A helical surface that mixes greasy side chains with carboxylates and amides poses a double problem: a binder must cover the hydrocarbon without stranding polar groups away from water. The site considered here, on protein FAM136A from Trichuris, was such a surface, and the binder was a nanobody. All structures and changes in binding came from computational prediction, with nothing measured in a laboratory.

The target sequence: MADPVASKLEDAIVNLVEDIDKTHIRPLQQKMYSCASKCCSDTSGNMQSVQSCISRCSSQTEKIGAYIQAEMEKLQNRVQRCEMACQDEVQDRATSANEKPNRKMLESCIAKCADDCLRALPNFRKRIVEYIEGSN

The starting nanobody: QVQLVESGGGLVQAGGSLRLSCAASGFIFILYDMYWYRQAPGKEREWVAAISRLGFRTEYADSVKGRFTISRDNAKNTVYLQMNSLKPEDTAVYYCYVNVNGDYWGQGTQVTVSA

Predicted complex (target, then binder):
């Protein structure tokens, strides 16, 4: 699969995810599992009360997960909107010139989309990290 | 906890089509690449297709290129495998897979392609 522009952006996202996982997500997961383990040691409640206890342990992690998902969806949508705009522009020029769409122009436009999103990644990372840290 | 649940398998005649789904939970789905594997009776499990976390890159095993399409809906935490022009050799249990600091597999869904 040889789209070098999409590959560069996807590789940068892999690095961002691995970094946030090591520094922030794993410690949160450890806390969540420790909390759930304590719930299981309570022999005074019924099965339902233990399950409710466990569910409360994951509330913060679930909220953080939803935030990260929403931020990454914004990034995905940003790329998709930019690619659609590139396609429209190339088609409009082809129609005006009574020619077929210019593939080189499209590829160059899409490359700019990926570069713009790459430049936005530090801001996405910053918002995610601040949200996680602010939730503690 | 990570859970993957496949569905959509069944019996279909050669040349037919099926669409498999994998519902994912217990992890932040959009952050991970997703994969389909399959295992025919008496054979080793083999990779079929992959899709990158944002869906911009897909890869396929040579045996399925041009016939299968992987896609994902990050809002629904679901990955799909559209299988067209099915052949008897596509008969297998199909598994959804993700690496979330460890290997996680679904239970699998049976696909049977009759001649």
């Amino acid at each position: 699969m040889a789209d070098p522009v999409a590959s560069k952006l996807e590789d940068a996202i892999v690095n961002l995810v691995e970094d946030i996982d090591k520094t922030h997500i794993r410690p949160l997961q450890q806390k969540m599992y420790s909390c759930a383990s304590k719930c299981c040691s309570d022999t005074s409640g019924n099965m339902q009360s233990v399950q409710s206890c466990i569910s409360r342990c994951s509330s913060q992690t679930e909220k953080i997960g939803a935030y990260i998902q929403a931020e990454m969806e914004k990034l995905q949508n940003r790329v998709q909107r930019c690619e659609m705009a590139c396609q429209d522009e190339v088609q409009d020029r082809a129609t005006s010139a009574n020619e077929k769409p210019n593939r080189k122009m499209l590829e160059s436009c899409i490359a700019k989309c990926a570069d713009d999103c790459l430049r936005a990644l530090p801001n996405f990372r910053k918002r995610i990290v601040e949200y996680i840290e602010g939730s503690n | 906890q990570v859970q993957l649940v496949e569905s959509g398998g069944g019996l279909v005649q050669a040349g037919g089509s099926l669409r498999l789904s994998c519902a994912a939970s217990g992890f932040i789905f959009i952050l991970y690449d997703m994969y389909w594997y399959r295992q025919a009776p008496g054979k080793e499990r083999e990779w079929v297709a992959a899709i990158s976390r944002l869906g911009f890159r897909t890869e396929y095993a040579d045996s399925v290129k041009g016939r299968f399409t992987i896609s994902r809906d990050n809002a629904k935490n679901t990955v799909y495998l559209q299988m067209n022009s099915l052949k008897p050799e596509d008969t297998a249990v199909y598994y959804c897979y993700v690496n979330v600091n460890g290997d996680y597999w679904g239970q699998g869904t049976q696909v049977t392609v009759s001649a």

Numbering runs sequentially along each chain, not by an antibody scheme. Every replacement was made in the nanobody's running best, initially the starting design.

The first round combined L54Y and F56W in CDR2. Leu54 had touched target Ile13 and Gln76, and Phe56 target Glu10, Gln76 and Val79. The predicted effect on binding was a large reduction. No reliable pose emerged, perhaps because two enlarged neighbours crowded this arrangement.

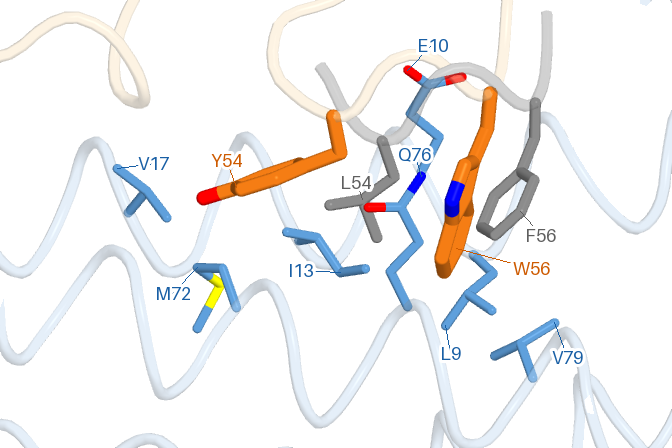
L54Y and F56W near target Glu10, Ile13, Gln76 and Val79, with old side chains gray, new ones orange and target residues blue. In every panel, a dashed line is a polar contact in that particular model; a bond that most other predictions lack is treated as absent in the text.

The second round paired F56D with T58A, whose threonine had grazed target Met1. Our calculations indicated that the pair strongly disfavored complex formation. The binder could not be placed confidently. A carboxylate near target Glu10 was plausibly a poor substitute for a ring, though neither replacement was tested alone.

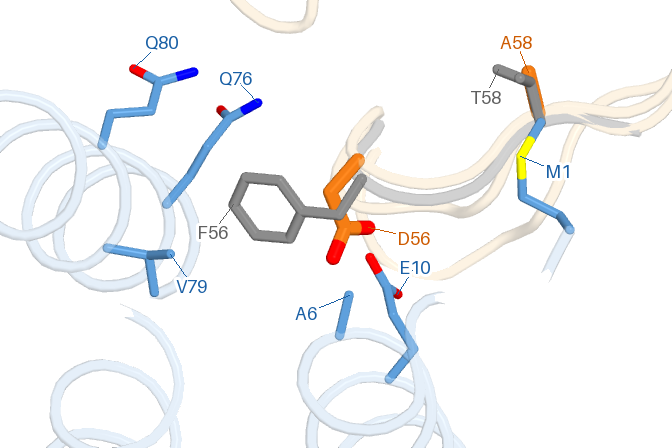
F56D and T58A overlaid on the earlier pose, near target Met1, Glu10 and Val79.

Next came I30L, F56V and R57L. In CDR1, Ile30 had rested against target Gln69, Met72 and Glu73; in CDR2, Arg57 had hydrogen-bonded to target Ser7 and formed a salt bridge with Asp11. The computed verdict was a probable severe impairment. The pose became uncertain, possibly through losing both aromatic surface and polar bonds.

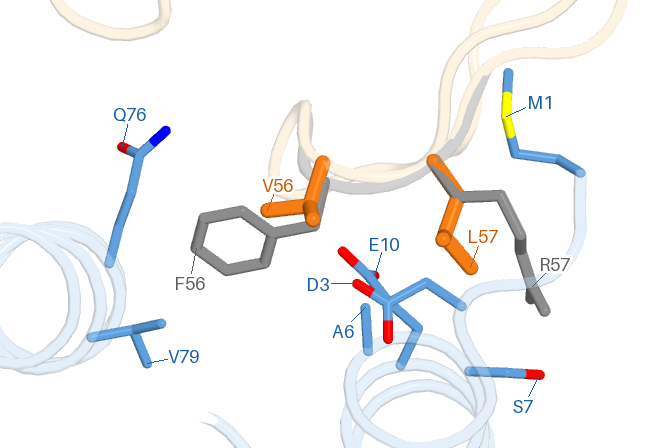
F56V and R57L overlaid on the earlier pose, near target Ser7, Glu10 and Val79.

The fourth round examined I28E with R57V. Ile28, in CDR1, had lain against target Gly65, Ile68 and Gln69. Predicted binding was greatly diminished, with no dependable pose. Charging a hydrophobic contact or removing the arginine could each have been responsible.

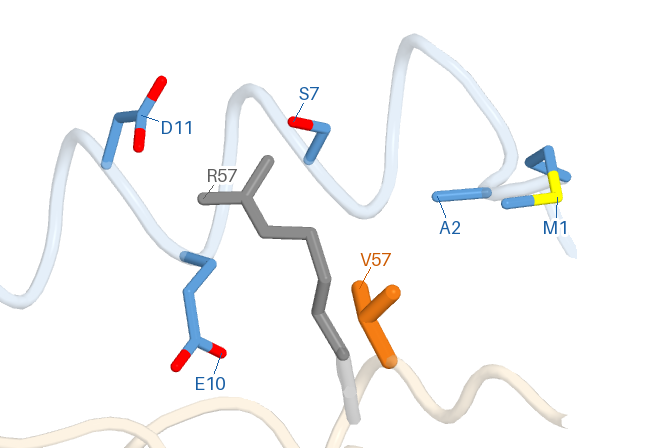
R57V near target Ser7, Glu10 and Asp11.

F56W was then tried alone, changing the ring beside target Glu10, Gln76 and Val79. Relative to the running best, it seemed in the model to disfavor complex formation. No clear placement resulted, suggesting that the larger indole fitted poorly in these surroundings.

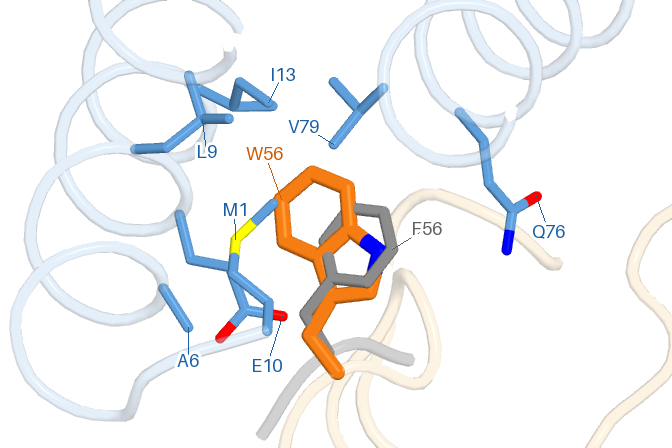
F56W among target Leu9, Glu10, Ile13, Gln76 and Val79.

The sixth round made D33E in CDR1, where Asp33 had no lasting contact with the target. With it, the binder appeared in the prediction to bind more tightly. Glu33 had no lasting contact either, so the interface offered no explanation. D33E was carried forward.

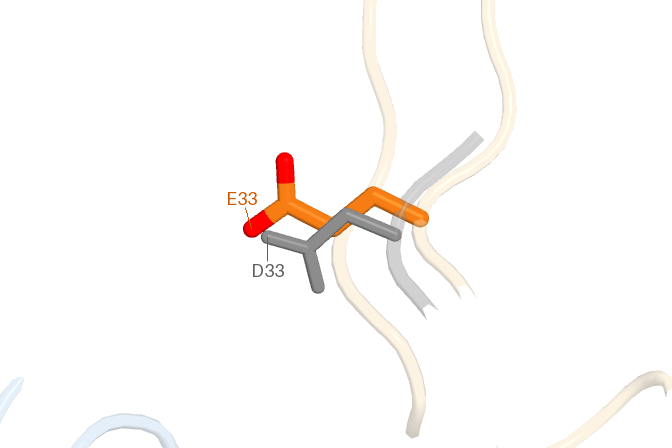
D33E, with no target residue close enough to be drawn.

The seventh round joined I30S and L54Y. Ile30 had covered target Gln69, Met72 and Glu73, while Leu54 had touched target Ile13 and Leu75 and made a backbone hydrogen bond with Gln76. The modelled effect on binding was an improvement, and both were kept. In a shifted pose, Ser30 made no persistent contact, but Tyr54 spread across target Glu10, Ile13, Val14 and Met72, with backbone hydrogen bonds to Glu10 and Gln76. Binder Arg53 gained a salt bridge with target Glu18, while binder Leu31 left target Val17. The broad ring may have bridged the helices better, although the credit belonged to the pair.

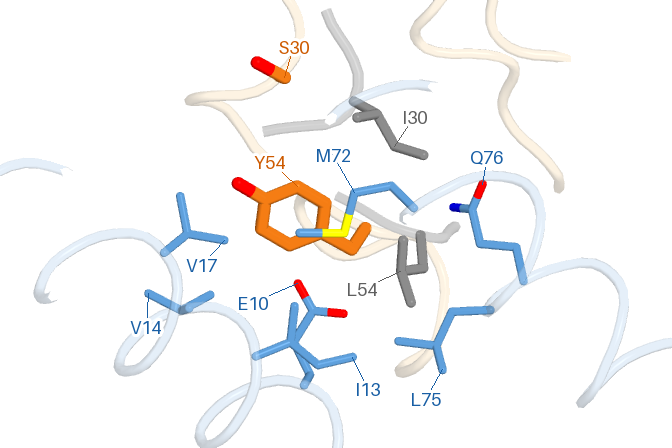
L54Y and I30S with target Glu10, Ile13, Val14, Met72 and Gln76.

F56Y and T58D followed. Phe56 now sat among target Leu9, Glu10, Ile13, Leu75, Gln76 and Val79, whereas Thr58 made no steady contact. Calculations indicated that the pair strongly disfavored the complex, and no trustworthy pose was found. A hydroxyl in that largely greasy pocket, or another acid near this acidic helix, may have been costly.

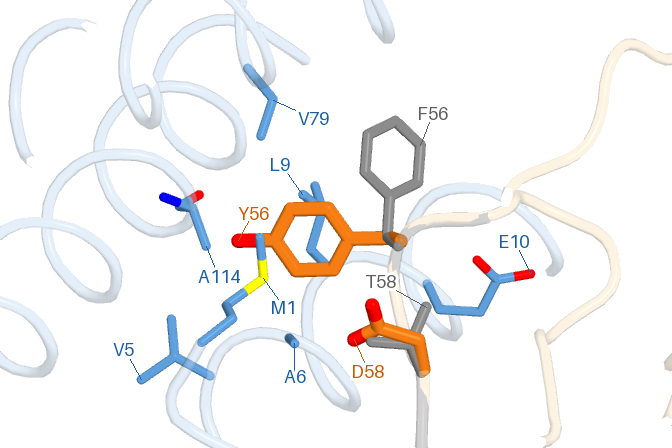
F56Y and T58D overlaid on the earlier pose, near target Leu9, Glu10 and Val79.

The ninth round combined R53I, F56W and N101Q. Arg53, in CDR2, had engaged target Glu10, Val14 and Glu18; Phe56 had filled the pocket just described; Asn101, in CDR3, had no regular partner. The computed verdict was a probable improvement, and all three entered the running best. The pose moved again. Ile53 lay against target Glu10 and Val14, Trp56 against target Ala6, Leu9, Glu10 and Val79, and Gln101 brushed target Arg26. Binder Ser30 now reached target Gln69 and Met72. Since F56W alone had fared worse earlier, the altered surroundings probably made room for it, but no single replacement could claim the gain.

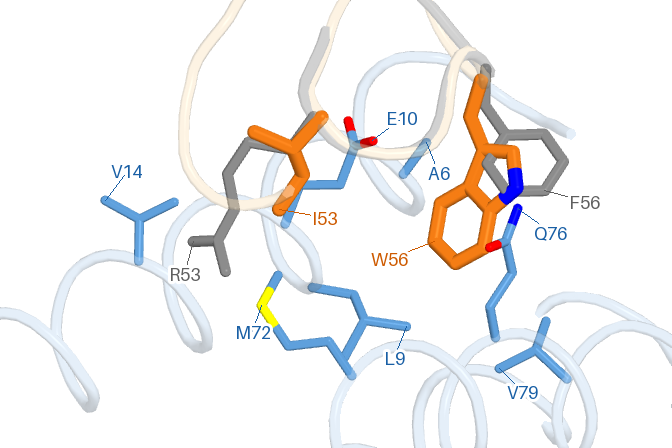
R53I and F56W, with the old binder overlaid on the new pose, near target Ala6, Leu9, Glu10, Val14 and Val79.

The tenth round examined Y54R. Tyr54 had contacted target Glu10, Ile13, Met72 and Gln76, hydrogen-bonding to the backbone of Met72. Modelled binding was sharply diminished, leaving no convincing pose. A flexible, charged chain presumably could not replace a flat ring over isoleucine and methionine.

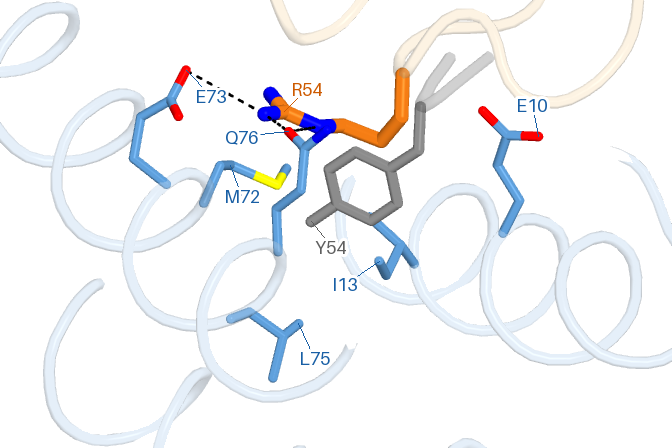
Y54R near target Glu10, Ile13, Met72 and Gln76.

S30I, I53P and Y54L came next. Ser30 had touched target Gln69 and Met72, Ile53 target Glu10 and Val14, and Tyr54 both helices. Relative to the running best, the trio seemed in the model to disfavor the complex heavily. Its position was unresolved; proline may have distorted CDR2 just as the ring was lost.

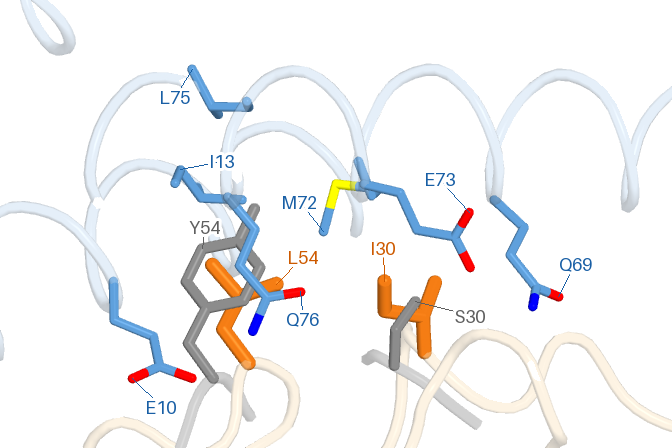
S30I and Y54L near target Glu10, Ile13, Gln69 and Met72.

The twelfth round isolated Y54L, changing the residue that spanned target Ile13 and Met72. With it, the binder appeared by calculation to bind far less tightly. Leu54 retained target Glu10 and Gln76 but lost Ile13, Met72 and the hydrogen bond to the Met72 backbone. Leucine had served in the starting pose, but this arrangement apparently relied on tyrosine's reach and hydroxyl.

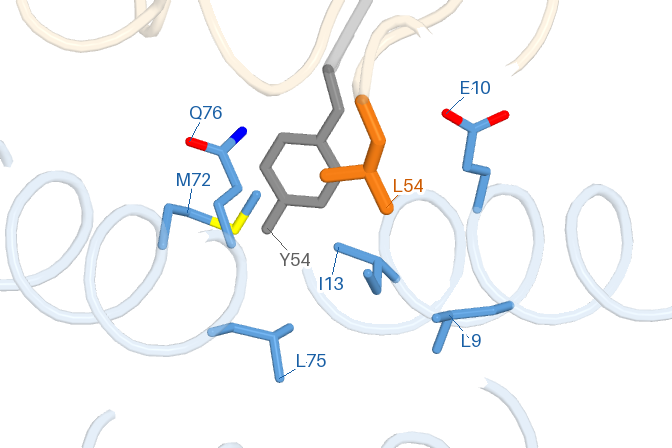
Y54L among target Glu10, Ile13, Met72 and Gln76.

Then came S52A and I53Y in CDR2. Ser52 had hydrogen-bonded to target Glu10, and Ile53 had covered target Glu10 and Val14. The predicted effect on binding was a steep reduction, without a credible pose. Deleting a hydroxyl partner for the carboxylate, or wedging in a ring, could have explained it.

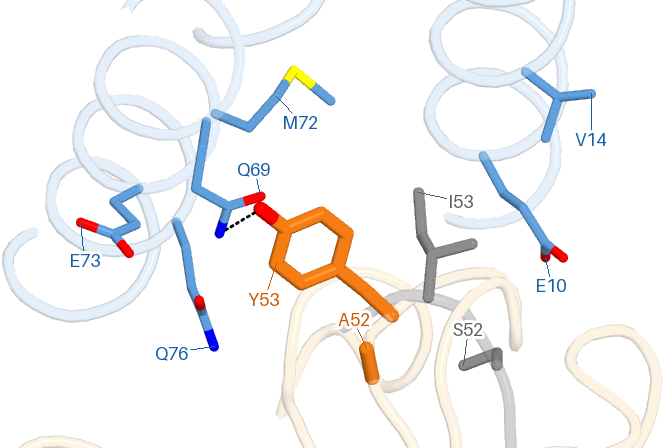
S52A and I53Y near target Glu10 and Val14.

The fourteenth round made F29V in CDR1, where Phe29 had only skimmed target Gln69. Calculations indicated that it disfavored complex formation. Val29 made the same faint contact, so the cause may have been internal: phenylalanine here commonly supports the loop.

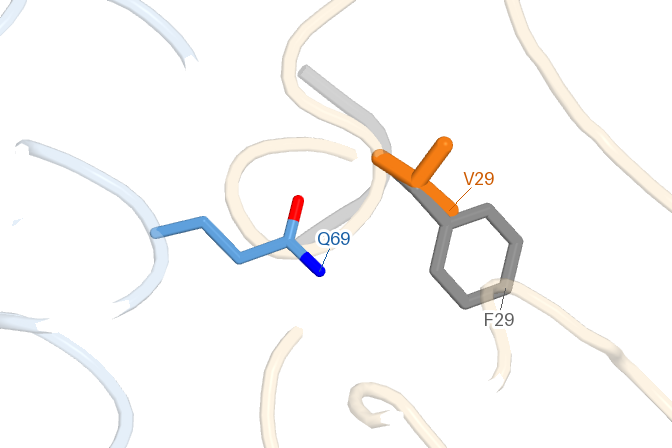
F29V beside target Gln69.

L31M, S52T and G55T followed. Leu31, in CDR1, had nestled against target Val17 and Met72; Ser52 had bonded to target Glu10, which Gly55 in CDR2 just grazed. The computed verdict was a probable major impairment, with no settled pose. Two branched threonines may have strained the CDR2 turn, though the methionine could not be excluded.

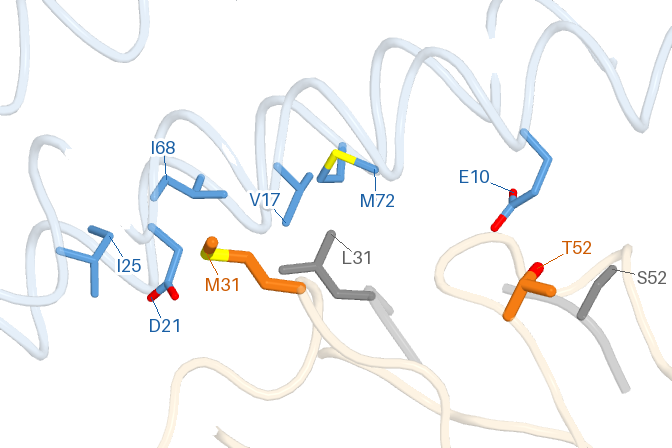
L31M and S52T near target Glu10, Val17 and Met72.

The sixteenth round examined R57L alone. Arg57 had lain along target Ala6 and Ser7, hydrogen-bonding to the serine. Predicted binding was much diminished, and no firm placement remained. Leucine's side chain cannot donate hydrogen bonds, and this polar edge likely needed one, consistent with both earlier rounds that removed the arginine.

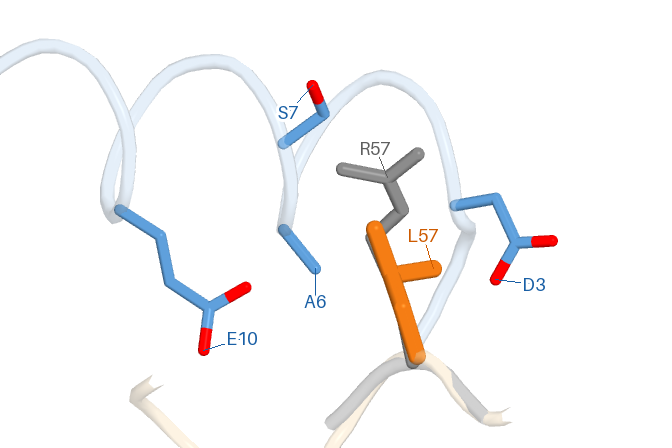
R57L overlaid on the earlier pose, near target Asp3, Ala6, Ser7 and Glu10.

The seventeenth round made S30Q, replacing the serine beside target Gln69 and Met72. Relative to the running best, it seemed in the model to disfavor complex formation. Gln30 kept both partners and binder Arg57 gained target Asp3, so the contacts did not explain the decline.

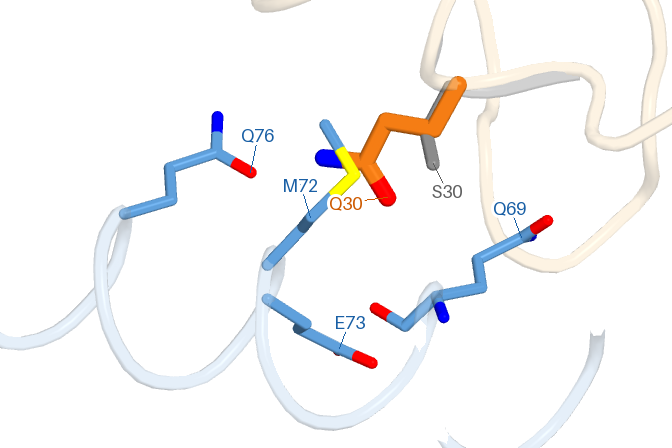
S30Q near target Gln69, Met72, Glu73 and Gln76.

The best design overall was that of the ninth round, carrying I30S, D33E, R53I, L54Y, F56W and N101Q. Its predicted binding was far better than the start's, although its interface was modelled with only moderate confidence.

Its sequence: QVQLVESGGGLVQAGGSLRLSCAASGFIFSLYEMYWYRQAPGKEREWVAAISIYGWRTEYADSVKGRFTISRDNAKNTVYLQMNSLKPEDTAVYYCYVNVQGDYWGQGTQVTVSA

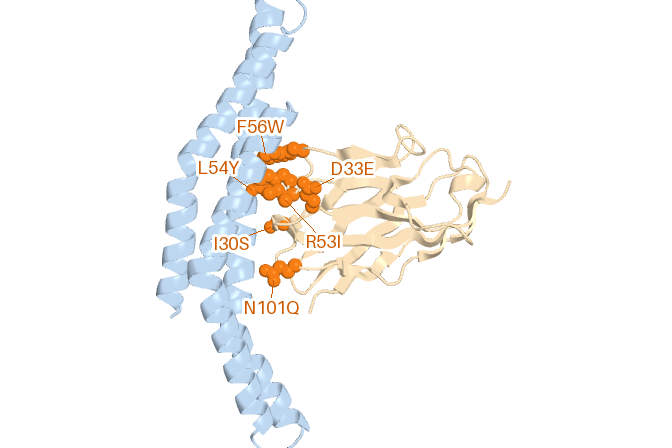
The final complex, with the target pale blue, the binder pale orange and side chains differing from the start as orange spheres.

The predictions favored an interface centred on CDR2. Binder position 54 wanted tyrosine, covering target Ile13 and bonding to the Met72 backbone. Trp56 covered target Leu9 and Val79 in the final surroundings, and Ile53 met target Val14. Binder Ser52 and Arg57 supplied hydrogen bonds to target Glu10 and Ser7. In CDR1, hydrophobic Ile28 and Leu31 covered target Ile68, Val17 and Met72, while framework Asn74 and Asn77 bonded to target Gln69. The predictions also preferred a small serine at binder position 30, phenylalanine at 29 and glutamate at 33. They argued against leucine or arginine at 54 in the final pose, against a hydrophobic residue at 57 and, less directly, against acids or small residues at 56.